Biochemist: The target is L-fucose mutarotase from Alphaproteobacteria.

Target sequence: MVRRQCFALDLVDDAALIAEYEARHAPNAVWPAVLAFLRAQGVEAMEIWRTGDRMVMIAEVADDYPRAVETPPEIDEWEALMWRFQRALPHAGPDEKWVPMQRIFTFGAGE

Starting binder: MLRRASEAELRRLIREHKAHQRRLGIGPGFGSISSRAVYLIPLAIANGRPDLARELERWADERDARWRARLEAAQ

A model of the two together, with the target as the first chain:
């Protein structure tokens, strides 16, 4: 059974940095080690959506997500690079980056 | 095989690891979700400080547990 989880994160409000962030997430630009690490953690599908300097990530995850896996050095390098573009939410908890969102309304067959 | 490290150096590396993990943030996406520093645990053990290795493991397990609880609360 796949579970859907939603997260929020902001970007530095700079058009050139936002454009570069999006370019680095093009299908052939994301580092293969990052994609492999997502799978190892139990992420089966992922989308990132943007409006202005705000993002929402929607992930489909395995029942045992998050798996405790060793973090490869390439992930640390990627994360450091991503912070050039990303801005923490004002109300993020201690050491949170992508902040989990709570569903406050649902309608339709998937309740 | 593992290099020698003094107690002071081990504590510095552990502090730096914790600070680094806080800067990276915990969570899904393209970033790290685990707080464990696999290289420091065997280093501390090899230098006669399994107590420091255990302290780091407890910190990482507690951090990962808080994240897991956060995810459950959001569902």
């Amino acid at each position: 059974m796949v579970r859907r989880q939603c997260f929020a994160l902001d970007l530095v409000d700079d058009a050139a940095l936002i454009a570069e962030y999006e370019a680095r997430h093009a299908p052939n630009a994301v580092w293969p080690a990052v994609l492999a690490f997502l799978r190892a953690q139990g992420v089966e599908a992922m989308e990132i959506w943007r409006t202005g300097d705000r993002m929402v990530m929607i992930a489909e995850v395995a029942d045992d997500y998050p798996r405790a896996v060793e973090t490869p050095p390439e992930i640390d390098e990627w994360e450091a690079l991503m912070w050039r573009f990303q801005r923490a939410l004002p109300h993020a908890g201690p050491d949170e980056k992508w902040v989990p969102m709570q569903r406050i309304f649902t309608f339709g067959a998937g309740e | 095989m593992l290099r020698r490290a003094s107690e002071a150096e081990l504590r510095r590396l552990i502090r730096e690891h914790k600070a680094h993990q806080r800067r990276l943030g915990i969570g899904p996406g393209f970033g790290s979700i685990s707080s464990r520093a696999v290289y420091l645990i065997p280093l501390a053990i090899a230098n006669g400080r399994p107590d420091l290795a255990r302290e780091l493991e407890r910190w990482a397990d507690e951090r990962d547990a808080r994240w897991r609880a956060r995810l459950e609360a959001a569902q």

Structural biologist: All the structures and binding effects here are computed predictions that only experiments could confirm.

Biochemist: What happens with asparagine in place of Ile26, in the binder's loop after helix 1, and phenylalanine in place of Asp64, in helix 3?

Structural biologist: The pair is predicted to strengthen binding greatly, and this becomes the working design. Ile26 has backbone hydrogen bonding with target Asp95; Asn26 extends that to Lys97 and Trp98, and its amide also bonds to Asp95's backbone. Asp64 has no stable partner, whereas Phe64 lies against target Pro66, Arg67 and Ala68. Either edit could account for the gain.

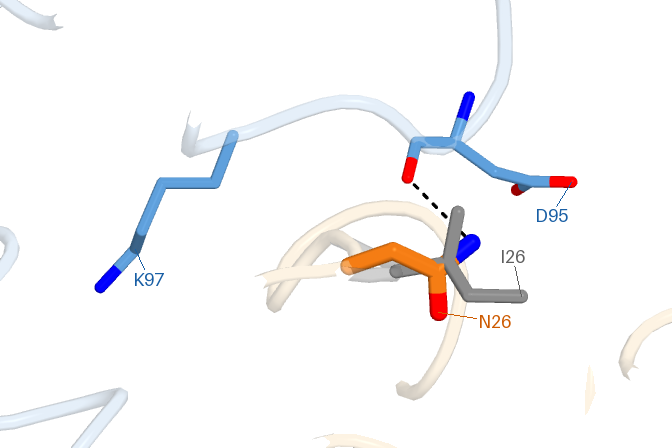
Asparagine in place of Ile26 near target Asp95 and Lys97, with the old side chain gray, the new one orange and the target blue. Only one of the repeated predictions is pictured each time, with dashes for its possible hydrogen bonds; the text counts only contacts that most of the models share.

Biochemist: In helix 1, how about leucine in place of Gln21 and valine in place of Leu24?

Structural biologist: That variant ranks lower. Leucine cannot reproduce Gln21's hydrogen bond to target Asp76. The shorter valine keeps contact with target Glu79 and Trp83 but no longer reaches Asp76 or Ala80. Both losses plausibly contribute.

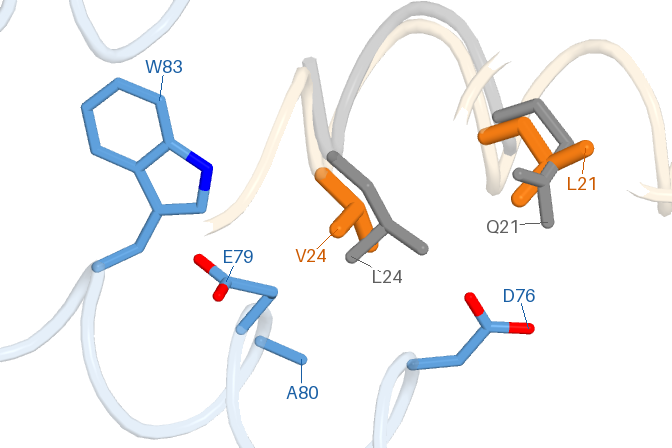
Leucine in place of Gln21 and valine in place of Leu24, with target Asp76, Glu79, Ala80 and Trp83.

Biochemist: And asparagine in place of both Phe30 in the loop and Leu71 in helix 3?

Structural biologist: Predicted binding is much weaker, and the binder cannot be placed reliably. Leu71 normally nestles against target Phe7, Tyr65, Pro66 and Pro100, a hydrophobic patch probably ill suited to a small amide. Replacing Phe30, whose backbone bonds to target Gln41, may also hurt.

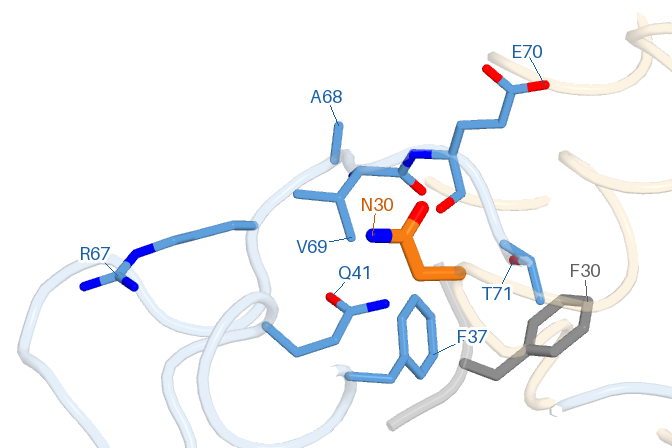
Asparagine in place of Phe30, laid onto the earlier pose near target Phe37, Gln41 and Val69.

Biochemist: What about phenylalanine in place of Leu24, with glutamate in place of Arg66 in helix 3?

Structural biologist: It ranks far lower, with a pose too uncertain to interpret. The ring may crowd the space leucine fills, and glutamate may be repelled by target Asp95, which Arg66 just brushes.

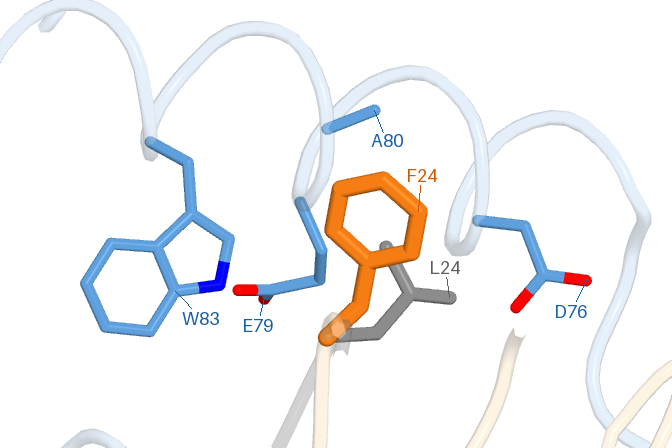
Phenylalanine in place of Leu24, with target Asp76, Glu79, Ala80 and Trp83.

Biochemist: Suppose we have tryptophan in place of Asn26 and, in helix 3, asparagine in place of Arg70?

Structural biologist: That is predicted to weaken binding. Trp26 preserves the backbone pairing and touches target Glu96, but loses the side-chain bond to Asp95. Asn70 trades a salt bridge with target Glu96 for a hydrogen bond and gives up packing against Pro100.

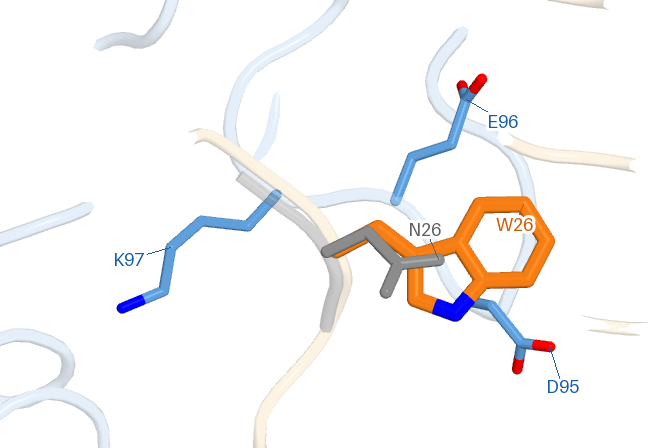
Tryptophan in place of Asn26, with target Asp95, Glu96 and Lys97.

Biochemist: How does tryptophan in place of Leu24 fare alongside valine in place of Gly27 in the loop?

Structural biologist: The variant ranks much lower and has no dependable bound arrangement. Tryptophan may be too bulky for leucine's site, while valine could restrict the loop where glycine skims target Trp98.

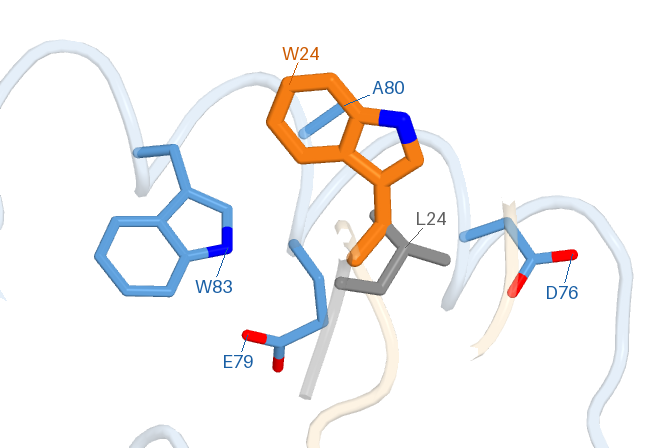
Tryptophan in place of Leu24, with target Asp76, Glu79, Ala80 and Trp83.

Biochemist: Within the loop, what of proline in place of Phe30 and aspartate in place of Gly31?

Structural biologist: They are predicted to weaken binding sharply. Neither new residue holds a contact, so the backbone bond to target Gln41 goes. Proline lacks a backbone NH and aspartate is less flexible than glycine, so either might distort the loop.

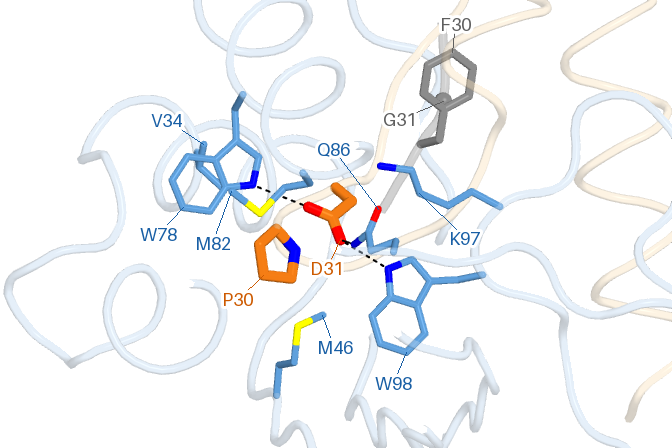
Proline in place of Phe30 and aspartate in place of Gly31, with the old binder laid onto the new pose near target Trp78, Met82 and Trp98.

Biochemist: Back in helix 1, phenylalanine in place of His20 and arginine in place of Gln21?

Structural biologist: This ranks higher and becomes the working design. Phe20 rests against target Asp76, whereas His20 has no lasting contact. Arg21 turns the hydrogen bond with that aspartate into a salt bridge. Packing and charge pairing may both help.

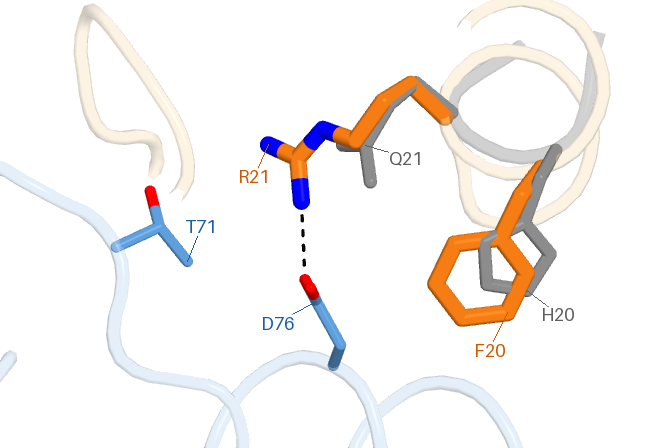
Phenylalanine in place of His20 and arginine in place of Gln21, with target Thr71 and Asp76.

Biochemist: What follows from serine in place of Gly31 and lysine in place of Arg70?

Structural biologist: Binding is predicted to weaken. Lys70 retains arginine's contacts with target Glu96 and Pro100. Ser31 bonds to target Val69 rather than Thr71, and binder Ser32 loses its backbone pairing with Val69. That suggests a disturbed loop, though the edits are not separated.

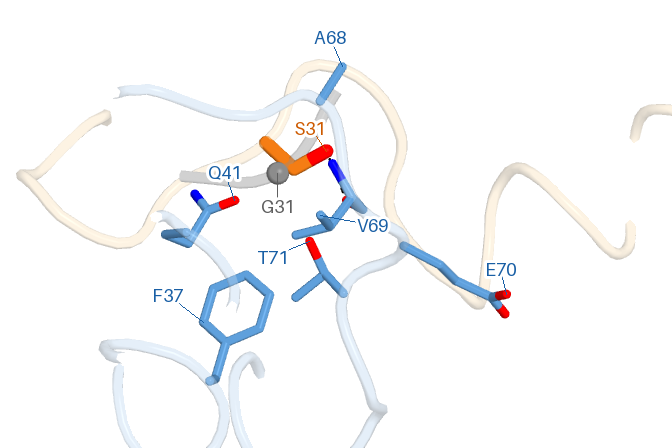
Serine in place of Gly31, with target Gln41, Val69 and Thr71.

Biochemist: In helix 3, leucine in place of Glu57 and arginine in place of Phe64?

Structural biologist: The ranking is essentially unchanged, so the working design stays. Position 57 has no regular partner either way. Arg64 covers target Pro66, Arg67 and Ala68 as phenylalanine does, perhaps using its long aliphatic stem.

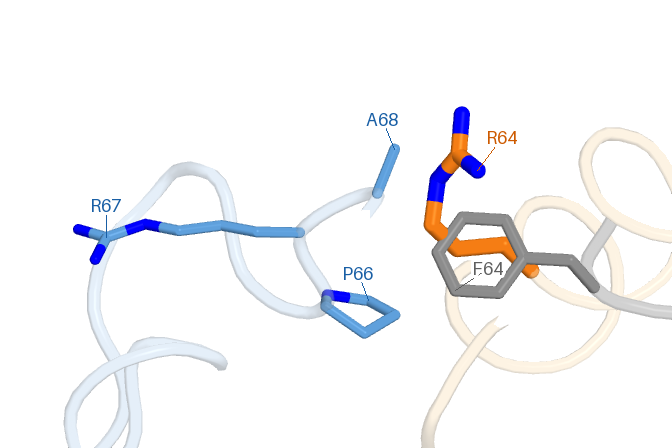
Arginine in place of Phe64, with target Pro66, Arg67 and Ala68.

Biochemist: And lysine in place of Arg63, with aspartate in place of Phe64?

Structural biologist: That ranks lower. Lys63 still touches target Asp95 but loses the salt bridge, and the short, charged Asp64 leaves the target's Pro66 to Ala68 stretch uncontacted by that position.

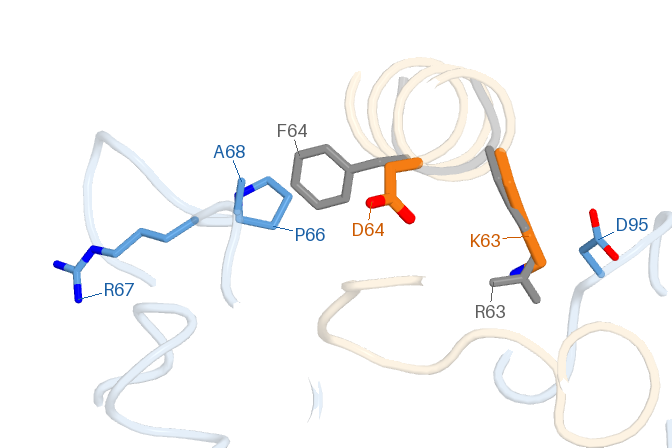
Lysine in place of Arg63 and aspartate in place of Phe64, with target Pro66, Arg67, Ala68 and Asp95.

Biochemist: How about leucine in place of Phe30, plus histidine in place of Arg36 in helix 2?

Structural biologist: The pair is predicted to weaken binding. Leu30 meets target Glu79 instead of bonding to Gln41, while position 36 stays unengaged. Binder Pro28 switches its backbone bond from target Tyr65 to Gln41, and binder Ser32 loses its pairing with target Val69, suggesting a shifted loop.

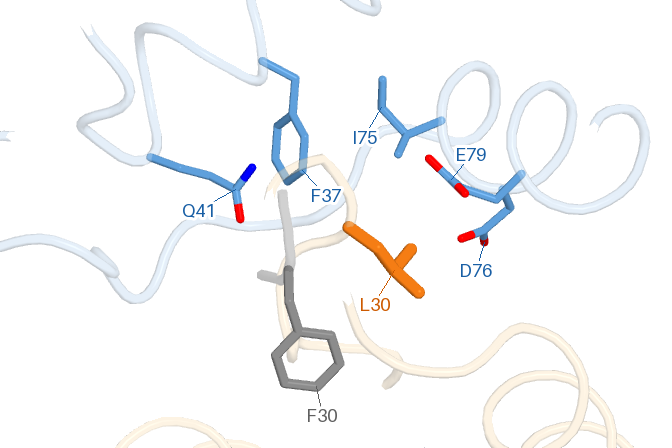
Leucine in place of Phe30, with target Gln41, Asp76 and Glu79.

Biochemist: What if leucine in place of Phe30 comes with isoleucine in place of Arg21?

Structural biologist: It also ranks lower. Leu30 again exchanges target Gln41 for Glu79, and isoleucine forfeits the salt bridge to target Asp76. Leu30 is common to both setbacks but never appears alone.

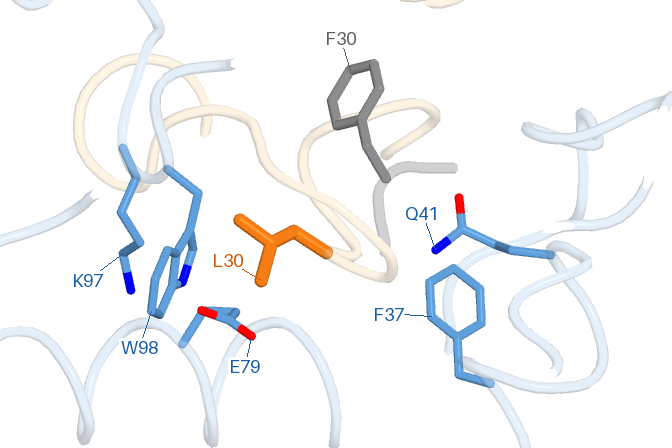
Leucine in place of Phe30, with target Gln41, Glu79, Lys97 and Trp98.

Biochemist: And leucine in place of Arg22 in helix 1, with tyrosine in place of Arg36?

Structural biologist: Predicted binding is about the same, and neither edit is kept. Leu22 settles against target Asp95, which arginine only grazes, and Tyr36 newly reaches target Pro73 and Asp76. The added contacts bring no evident benefit.

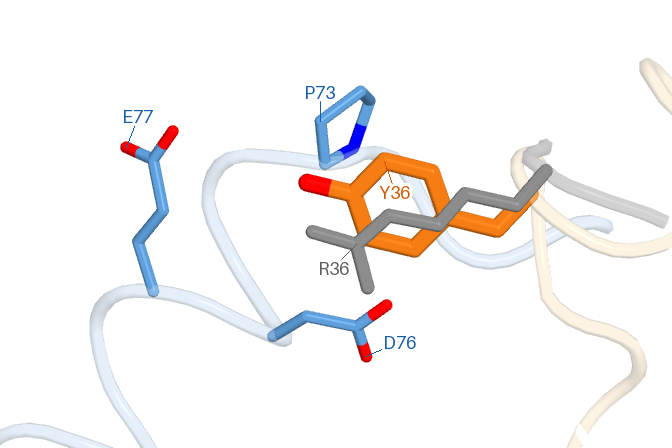
Tyrosine in place of Arg36, with target Pro73, Asp76 and Glu77.

Biochemist: What about proline in place of Arg4, near the N-terminus, and lysine in place of Pro42, in helix 2?

Structural biologist: This ranks far higher and is the new working design. Neither position engages the target before or after, so direct contacts don't explain it. Elsewhere, binder Phe30 now packs against target Glu79, Lys97 and Trp98, while the loop loses backbone bonds to target Gln41, Tyr65 and Val69. Removing a helical proline might steady the fold, but that is conjecture.

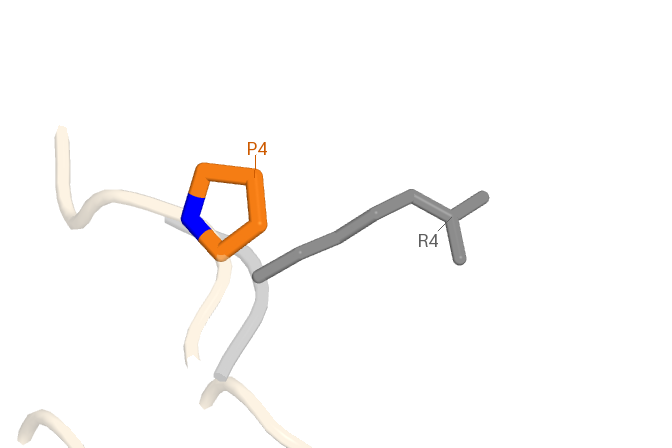
Proline in place of Arg4, with no target residue near enough to draw.

Biochemist: In helix 3, tyrosine in place of Leu71 and glycine in place of Ala74?

Structural biologist: They are predicted to weaken binding. Tyr71 keeps most of leucine's partners and hydrogen bonds to target Gln5, but both positions lose their packing against target Pro100. Binder Asn26 also loses bonds to target Asp95 and Trp98, and glycine may loosen the helix.

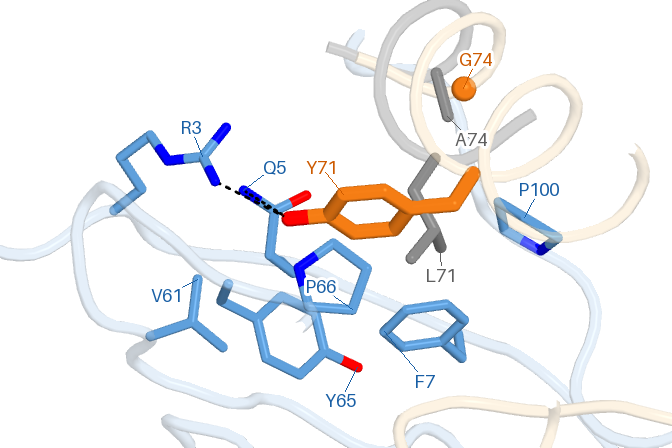
Tyrosine in place of Leu71 and glycine in place of Ala74, with target Gln5, Phe7, Tyr65 and Pro100.

Biochemist: And leucine in place of Asn26, with arginine in place of Phe64?

Structural biologist: That ranks much lower. Leu26 keeps the backbone pairing, but its side chain cannot bond to target Asp95. Arg64 touches target Pro66 and Ala68 but not Arg67. Since Arg64 is tolerated in an earlier variant, the missing amide is the likelier cause, although the surrounding sequence differs.

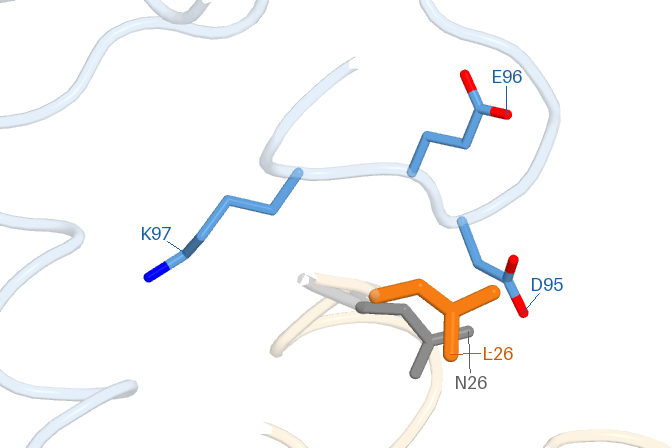
Leucine in place of Asn26, with target Asp95, Glu96 and Lys97.

Biochemist: Which design is best overall?

Structural biologist: The one carrying Pro4, Phe20, Arg21, Asn26, Lys42 and Phe64. It ranks far above the start, and its interface is predicted with confidence.

Its sequence: MLRPASEAELRRLIREHKAFRRRLGNGPGFGSISSRAVYLIKLAIANGRPDLARELERWADERFARWRARLEAAQ

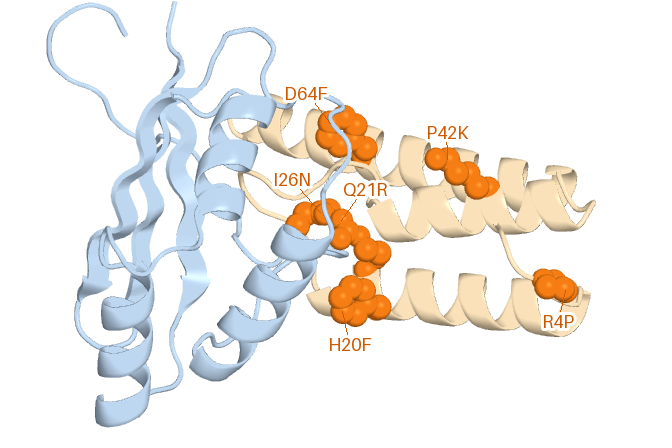
The whole final complex, with the target pale blue, the binder pale orange and side chains that differ from the start as orange spheres.

Biochemist: So what does this target want from a binder?

Structural biologist: The predictions favor a loop that pairs with the target backbone at Asp95, Lys97 and Trp98, with asparagine at binder position 26 adding a side-chain bond. Binder Pro28 and Phe30 supply hydrophobic packing around target Trp98, while binder Ser32, Ile33 and Ser35 hydrogen bond along target Val69 to Thr71.

They also favor arginines facing the target's acids: binder position 21 for Asp76, 63 and 66 for Asp95, and 70 for Glu96. Binder Trp67, Leu71 and Ala74 cover the hydrophobic patch around target Phe7 and Pro100. On the binder, position 64 appears to need a side chain large enough to pack, and position 24 seems best suited to leucine.

Because the edits come in pairs, the cautions are inferences. The predictions argue against replacing Asn26, Phe30 or the loop glycines at 27 and 31, putting aromatic bulk at 24, adding polar groups at 71, or giving up the salt bridges.